User: The target is a UspA domain-containing protein from Actinomycetes: MHVIVATDGSKQSLAAAKKLKSFADPTKITDISVIAVIRPLASVAFADELSGGSTYAAGPETSFRRAAEAASEVVAAVFDGWGPTVHKRIRSGSPANELIKAAKQLDAGLVVVASGGRGLSDAVLVGSTAQRVQHYAPCPVLVVRPKPRQRR

The starting binder is a nanobody: QVQLVESGGGLVQAGGSLRLSCAASRRTVYPLEMAWFRQAPGKEREFVAKIRTFTGSTTYGDSVKGRFTISRDNAEYLVYLQMDSLKPEDTAVYYCAASDYISDDVGEEEFQYWGQGTQVTVSS

Co-folded model of the target and the binder:
């Protein structure tokens, strides 16, 4: 099957990838697509062209794209030498919607998402992404929750 | 594996300034977060400052807030610590650290890669 592993650069999304590897049979997985979703920034950049146009607009978008590349590389490395063919993909848009679209486009057999934490977007909480993917994905969804801190 | 090399340490008089640099070598992709920690003799390692490499967002330890500034140069894979208004209690070995993930915590356990440290000595 084709497995999608979502990352937002957070500790929790890296832990979700490691959790999958901890129990899954790699001989039943043909492909793993590590998908990072970034938010588009273009509308703000066009409105603020006083400082020289697209040259300045490329800075923030370049930083987010480089961060998404770094996050996807780190998560992809979890699966080095494990068996499945690993792909790294960056998508732009709403995290849940882009993951659901990718699951349809790739005919995915599983989508792995983390619950909790913050990632590449300081303003977006992870819980709502996992819930929306769980409700609308065309395949099984593995939601990995963070390990609880000490209780008692 | 990431290797981190600190530079810029030395001896400086109280009230003076010093700039530390940290280079990430043998890395094709730079870390998501980079930080400075320090350890004075006989004390535990203390968080100094952290920067998120993709936004430039910064976090500072209470004892250095307003005096120290963390910054980055992503083109050179460098992180800097500008230390102003130095005090004798800032005397320590300063360590550069890096993380493969984004975290809201600032503990040592959140960082996977560490430099060997550079000595900063502030004379009174």
């Amino acid at each position: 099957m084709h497995v999608i592993v979502a990352t937002d650069g957070s500790k929790q999304s890296l832990a979700a990838a490691k959790k999958l590897k901890s129990f899954a049979d790699p001989t039943k997985i043909t492909d793993i697509s590590v998908i990072a979703v970034i938010r588009p920034l273009a509308s703000v950049a066009f409105a603020d062209e006083l400082s020289g146009g697209s040259t300045y607009a490329a800075g923030p978008e370049t930083s987010f794209r480089r961060a998404a590349e770094a996050a996807s590389e780190v998560v992809a490395a979890v699966f080095d030498g494990w068996g499945p063919t690993v792909h790294k993909r960056i998508r732009s848009g709403s995290p849940a919607n882009e993951l659901i679209k990718a699951a349809k486009q790739l005919d995915a057999g599983l989508v792995v998402v983390a619950s909790g934490g913050r990632g590449l977007s300081d303003a977006v909480l992870v819980g709502s992404t996992a819930q929306r993917v769980q409700h609308y994905a065309p395949c099984p969804v593995l939601v990995v929750r963070p390990k609880p801190r000490q209780r008692r | 594996q990431v290797q981190l090399v600190e530079s810029g340490g030395g001896l400086v008089q109280a009230g003076g300034s010093l700039r530390l640099s940290c280079a990430a070598s043998r890395r094709t992709v730079y870390p998501l977060e980079m930080a400075w920690f320090r350890q004075a003799p006989g004390k535990e390692r203390e968080f100094v400052a952290k920067i998120r490499t993709f936004t430039g967002s910064t976090t500072y330890g209470d004892s250095v807030k307003g005096r120290f500034t963390i910054s980055r140069d992503n083109a050179e894979y460098l992180v800097y610590l500008q230390m102003d208004s130095l005090k004798p209690e800032d005397t320590a070995v300063y360590y550069c650290a890096a993380s493969d993930y984004i975290s809201d915590d600032v503990g040592e356990e959140e960082f996977q890669y560490w430099g060997q440290g550079t000595q900063v000595t502030v004379s009174s």

Where do they meet?

Advisor: The site combines target helix residues, including K11, L14, F64, A67 and V74, with loop residues G9, S10, G117 to L120, D122 and R149. Numbering is sequential along each chain, not by an antibody scheme. All structures and binding effects here are computed, with no experimental test.

User: Binder D104 grazes target R118, and D105 forms a salt bridge with target R149. Is the D104S/D105S mutant a stronger binder than the start?

Advisor: No, it is predicted to be weaker, and it has no reliable pose. Serines cannot balance the arginines' charge, which may explain the loss.

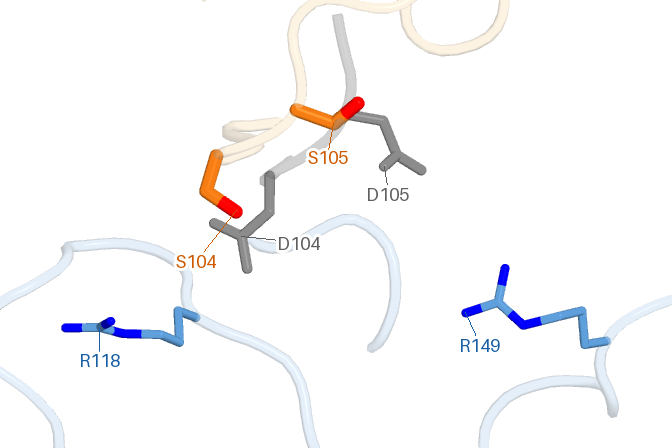
D104S/D105S near target R118 and R149, with old side chains gray, new ones orange and target residues blue. Here and below, any dashes link polar atoms that lie close in one sampled model; the text follows the consensus of the predictions, so the two can differ.

User: Binder D100 touches target V74, I102 touches target G9, G119 and L120, and Q112 has no steady partner. Would D100L/I102V/Q112N mature affinity?

Advisor: No, predicted affinity stays flat. L100 still meets V74. V102 loses L120 but keeps this position's backbone hydrogen bonds to target G9 and K11, perhaps why a shorter side chain is tolerated. The start remains the best design so far.

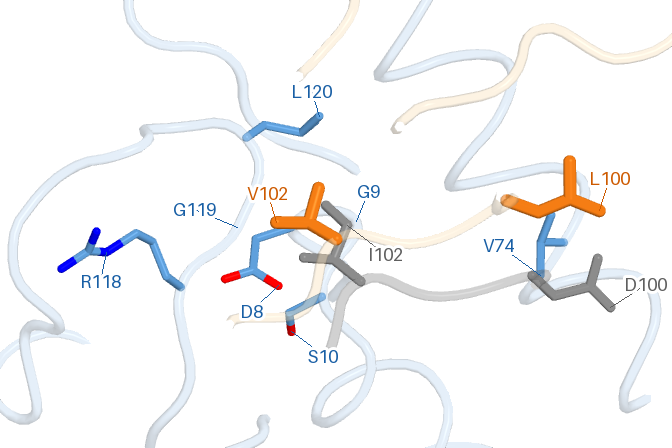
D100L/I102V near target G9, V74, G119 and L120.

User: Binder D100 lies against target V74, V106 has no lasting contact, and E110 pairs with target K11. What happens with D100L/V106D/E110D?

Advisor: Binding probably improves, making this the best design so far. L100 and D110 keep the same partners, D106 gains none, and binder L32 loses target A71. Leucine may suit the nonpolar V74, but D100L was also in the previous, level mutant, so no single edit earns the credit.

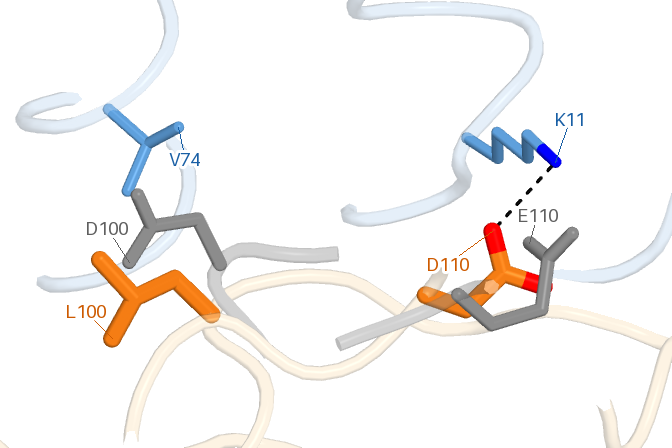
D100L/E110D near target K11 and V74.

User: Binder Y30 rests on target R66, L32 on target G9 and A67, and L100 on target V74. Is Y30R/L32F/L100A expected to enhance or reduce affinity?

Advisor: It is expected to reduce it sharply, with no dependable pose. Repulsion from R66, crowding at 32 and lost packing at 100 are all plausible causes.

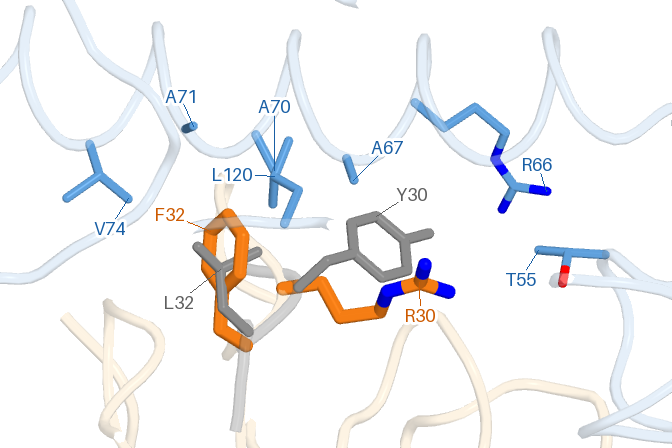
Y30R/L32F near target R66, A67, A70 and A71.

User: Binder E109 has no steady target contact at this stage. Is E109D a gain-of-affinity edit?

Advisor: No, computed affinity is unchanged, so E109 stays. D109 also lacks a partner and keeps the charge, so the target probably sees little difference.

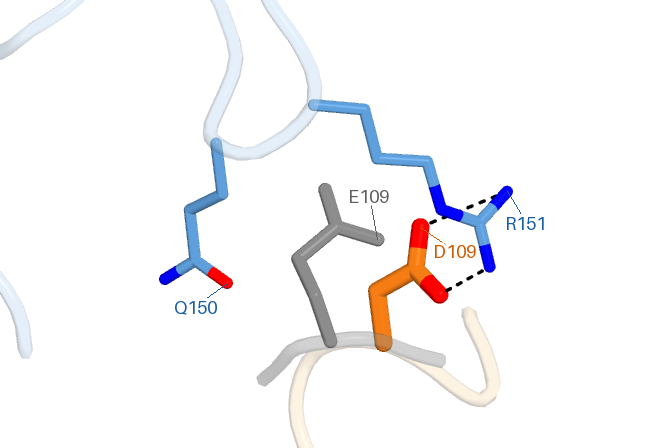
E109D near target Q150 and R151.

User: Binder T55 contacts target F64, L100 target V74, and Y101 target K11 and L14. Is T55K/L100Y/Y101W stronger than the best design so far?

Advisor: No, it is modelled as weaker. K55 and W101 keep those partners, but Y100 only brushes V74. Binder Y30 gains target A67, while R52 loses its salt bridge to target D122. The larger side chains may fit less well together.

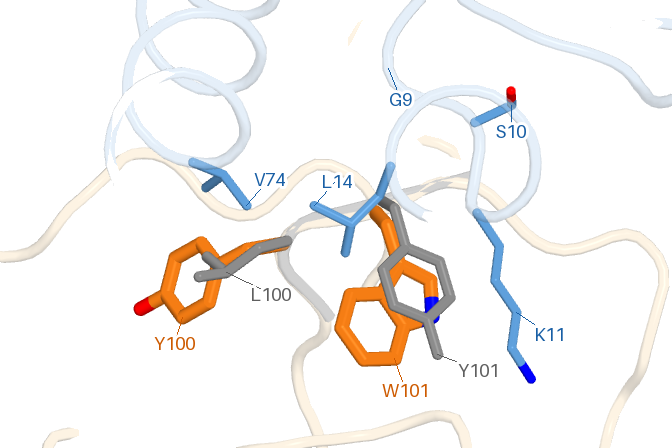
L100Y/Y101W near target K11, L14 and V74.

User: Binder L100 meets target V74, and I102 meets target G9, G119 and L120. Would L100V/I102V count as affinity-maturing?

Advisor: Yes, it is predicted to mature affinity, and both edits carry forward. V100 keeps V74, while V102 gives up L120 but retains its backbone hydrogen bonds. Binder Y30 gains target A67 and A70, and D105 gains a salt bridge to target R149. The compact valines may let neighboring loops settle closer.

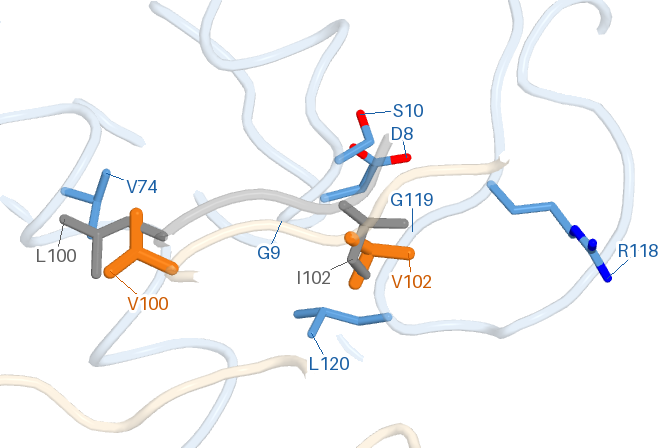
L100V/I102V near target G9, V74, G119 and L120.

User: Binder T55 sits against target F64. What happens to binding with T55S?

Advisor: It probably improves, and this becomes the best design so far. S55 only skims target F64 and D122, and binder F54 loses target S63, so the contacts do not explain the gain.

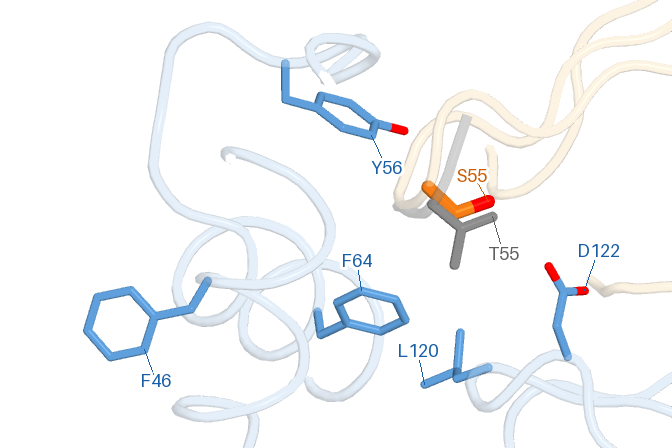
T55S near target F64, L120 and D122.

User: Binder F54 nestles against target F64, A67 and L120. Should F54Y enhance or reduce affinity?

Advisor: It is expected to do neither, so F54 stays. Tyrosine keeps the same partners, suggesting that the shared aromatic ring is what this nonpolar patch needs.

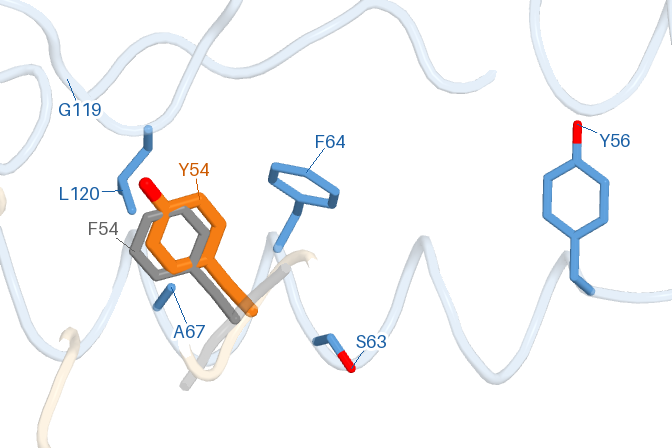
F54Y near target F64, A67 and L120.

User: Binder F54 covers that patch, G56 has no steady partner, and Y101 touches target K11 and L14. Does F54T/G56L/Y101V gain affinity?

Advisor: No, predicted affinity falls greatly. T54 keeps F64 and hydrogen-bonds to the L120 backbone, but loses A67. L56 finds no partner, and V101 still reaches K11 and L14. Despite new contacts elsewhere, small side chains probably cannot replace the rings' broad surfaces.

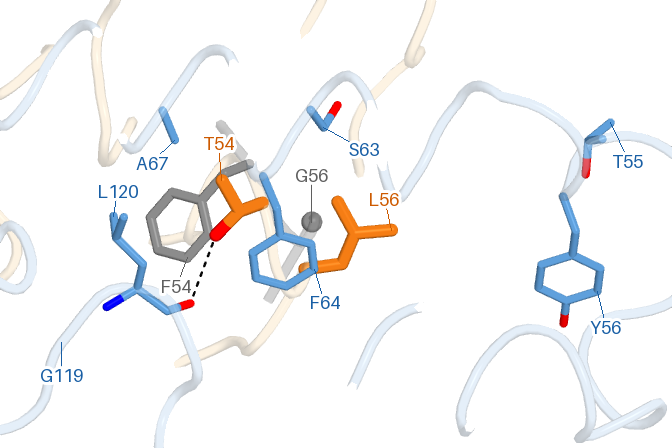
F54T/G56L near target F64, A67 and L120.

User: Binder R52 pairs with target D122 near the like-charged target R118, D104 pairs with R118, and G56 is free. Is R52N/G56Y/D104Y a stronger binder?

Advisor: No, it is predicted to be weaker. N52 and Y56 make no stable contact, and Y104 leans on R118 without a charge pair. Losing the salt bridges is the likely cost.

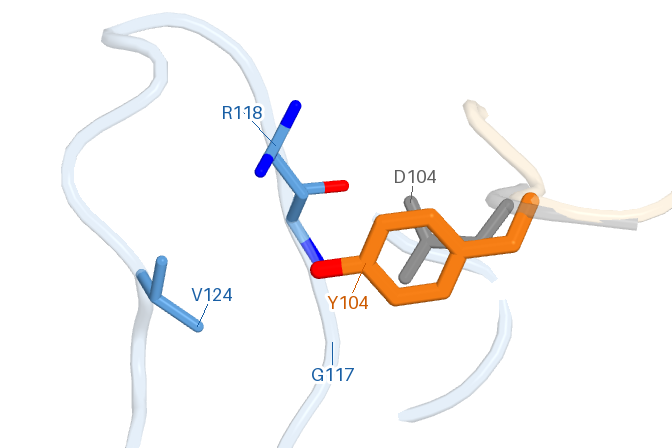
D104Y near target G117, R118 and V124.

User: Binder Y30 lies along target R66, A67 and A70, F54 covers the nonpolar patch, and S57 grazes target D122. Would Y30K/F54E/S57G mature affinity?

Advisor: No, it severely erodes predicted affinity, and no trustworthy pose emerges. Replacing rings with charged chains probably spoils the packing, though the edits cannot be separated.

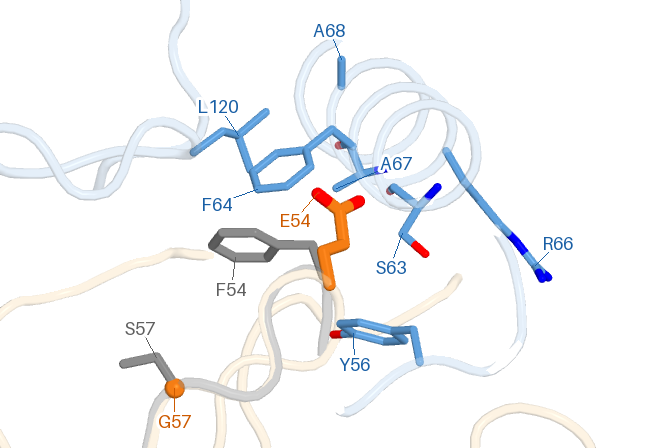
F54E/S57G overlaid on the earlier design's pose, near target F64, A67 and L120.

User: What happens with F54D alone, at the ring touching target F64, A67 and L120?

Advisor: Binding probably deteriorates greatly, and the binder cannot be placed with confidence. Aspartate removes the ring and would be costly to bury against nonpolar residues, a reading that fits the tolerance for tyrosine.

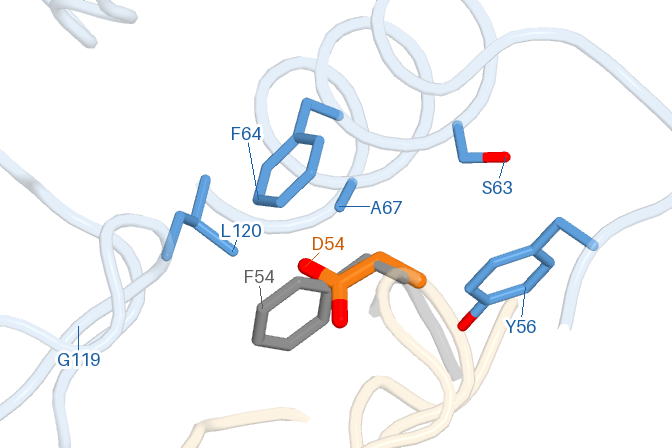
F54D overlaid on the earlier design's pose, near target F64, A67 and L120.

User: Binder L32 fits against target G9 and A67. Is L32F enhancing or reducing?

Advisor: It is expected to be strongly reducing. The pose shifts, and F32 touches target G9, A70, A71 and L120. Binder S57 gains a hydrogen bond to target D122, but Y30 loses target R66 and A67, and F54 loses target F64. The ring seems too bulky, displacing its neighbors.

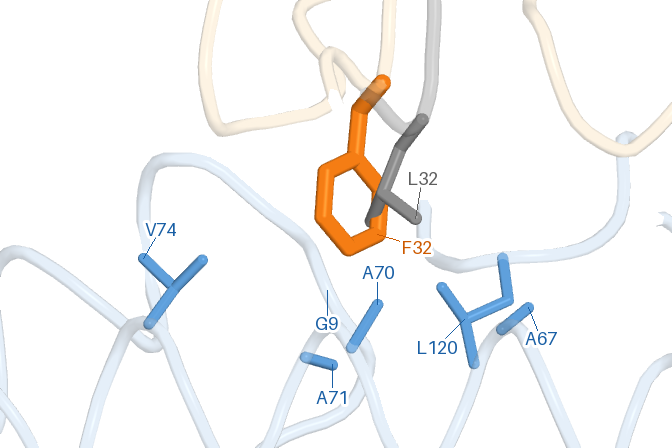
L32F near target G9, A67, A70, A71 and L120.

User: Binder R52 and D110 pair with target D122 and K11 respectively, and Y101 contacts target K11 and L14. Does R52I/Y101G/D110N bring an affinity gain?

Advisor: No, computed affinity drops steeply. The binder adopts a different pose, with I52 on target G9 and S10 and neither G101 nor N110 steadily engaged. The lost ring and charge pairs probably helped orient it.

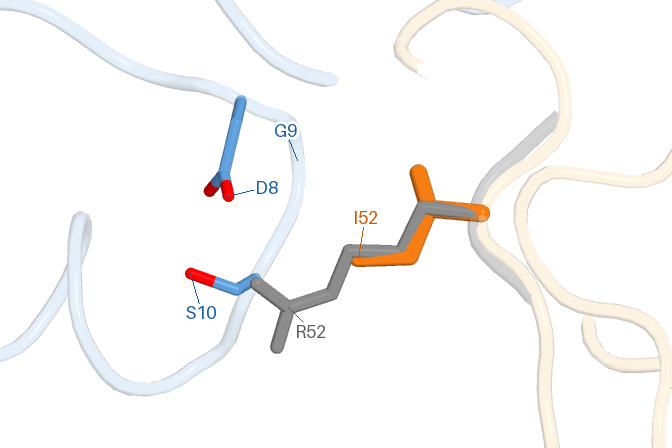
R52I near target D8, G9 and S10, with the old binder overlaid on the new pose.

User: Binder F54 covers the nonpolar patch, Y101 meets target K11 and L14, and E109 now pairs with target R149. Is F54Y/Y101D/E109Q stronger than the best design so far?

Advisor: No, it is predicted to be far weaker, without a reliable pose. Since F54Y alone is tolerated, suspicion falls on losing the ring at 101, the charge at 109, or both.

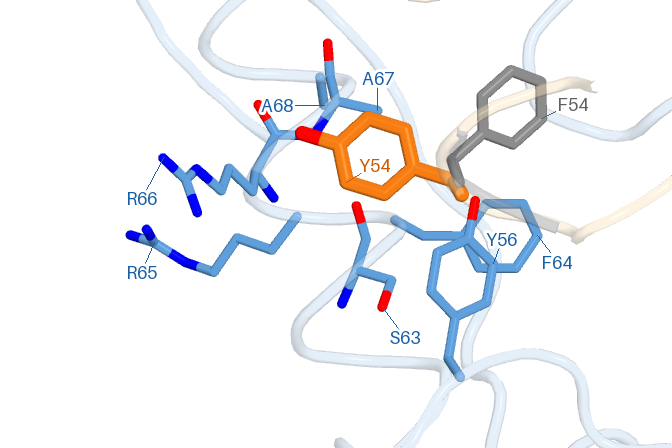
F54Y overlaid on the earlier design's pose, near target S63, F64 and A67.

User: Binder Y30 touches target R66, A67 and A70, Y101 target K11 and L14, and D104 target R118. Would Y30R/Y101A/D104R be affinity-maturing?

Advisor: No, modelled affinity erodes sharply. R30 forms a salt bridge with target E73, but A101 keeps only K11, and R104 puts positive charge against R118. Repulsion and lost aromatic packing probably outweigh the new contacts.

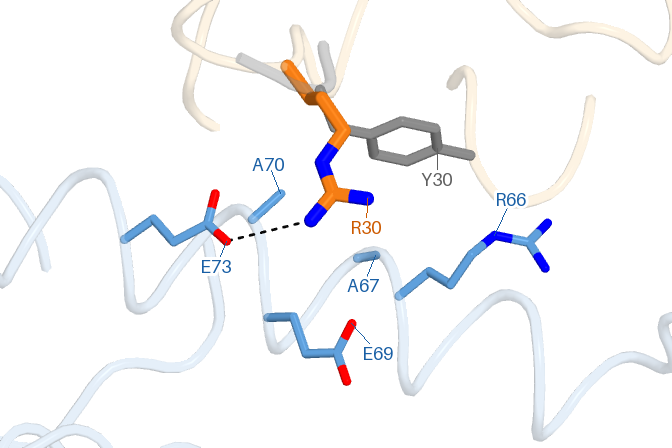
Y30R near target R66, A67, A70 and E73.

User: Binder Y101 rests against target K11 and L14. What happens to binding with Y101F?

Advisor: It probably deteriorates greatly, with no convincing pose. Only the hydroxyl is removed, so that group appears important, although the packing contacts do not show why.

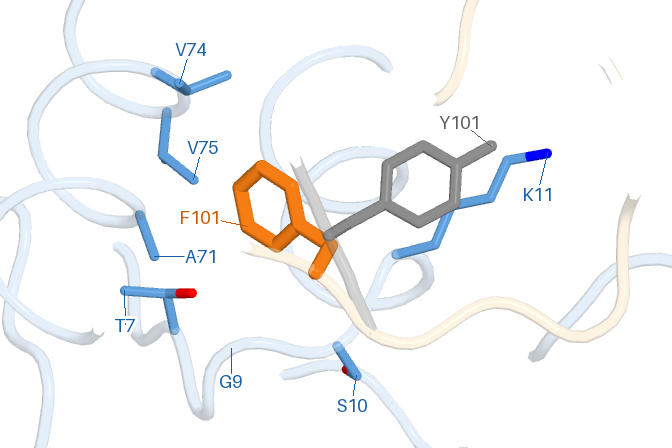
Y101F near target T7, G9, K11 and A71.

User: Which design comes out best?

Advisor: The one carrying T55S/D100V/I102V/V106D/E110D, predicted to bind far better than the start, with moderate confidence in its interface: QVQLVESGGGLVQAGGSLRLSCAASRRTVYPLEMAWFRQAPGKEREFVAKIRTFSGSTTYGDSVKGRFTISRDNAEYLVYLQMDSLKPEDTAVYYCAASVYVSDDDGEEDFQYWGQGTQVTVSS

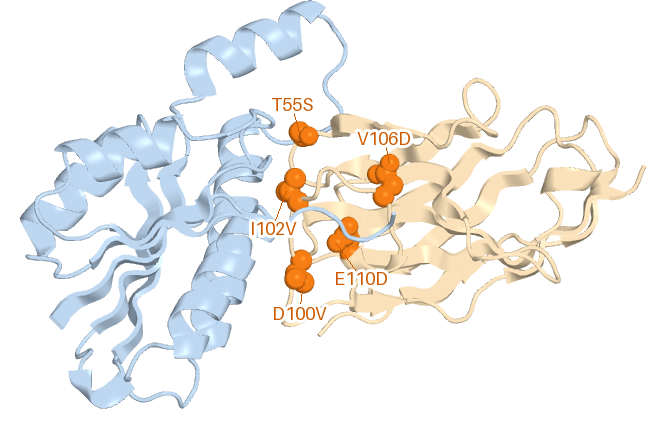
The final complex, with the target pale blue, the binder pale orange and side chains changed from the start as orange spheres.

User: What does this target want from a binder?

Advisor: The predictions favor aromatic packing supported by compact side chains. Binder position 54 wants phenylalanine or tyrosine against target F64, A67 and L120, and 101 wants tyrosine at target K11 and L14. Binder Y30 covers target R66, A67 and A70, though its contribution is never isolated. Leucine is favored at binder 32, serine at 55, and valines together at 100 and 102, the latter bonding through its backbone to target G9 and K11.

They also favor complementary charges: binder R52 with target D122, D104 with target R118, D105 and E109 with target R149, and D110 with target K11. They argue against stripping those charges, putting phenylalanine at binder 32, placing an acid at 54, or removing the hydroxyl from Y101.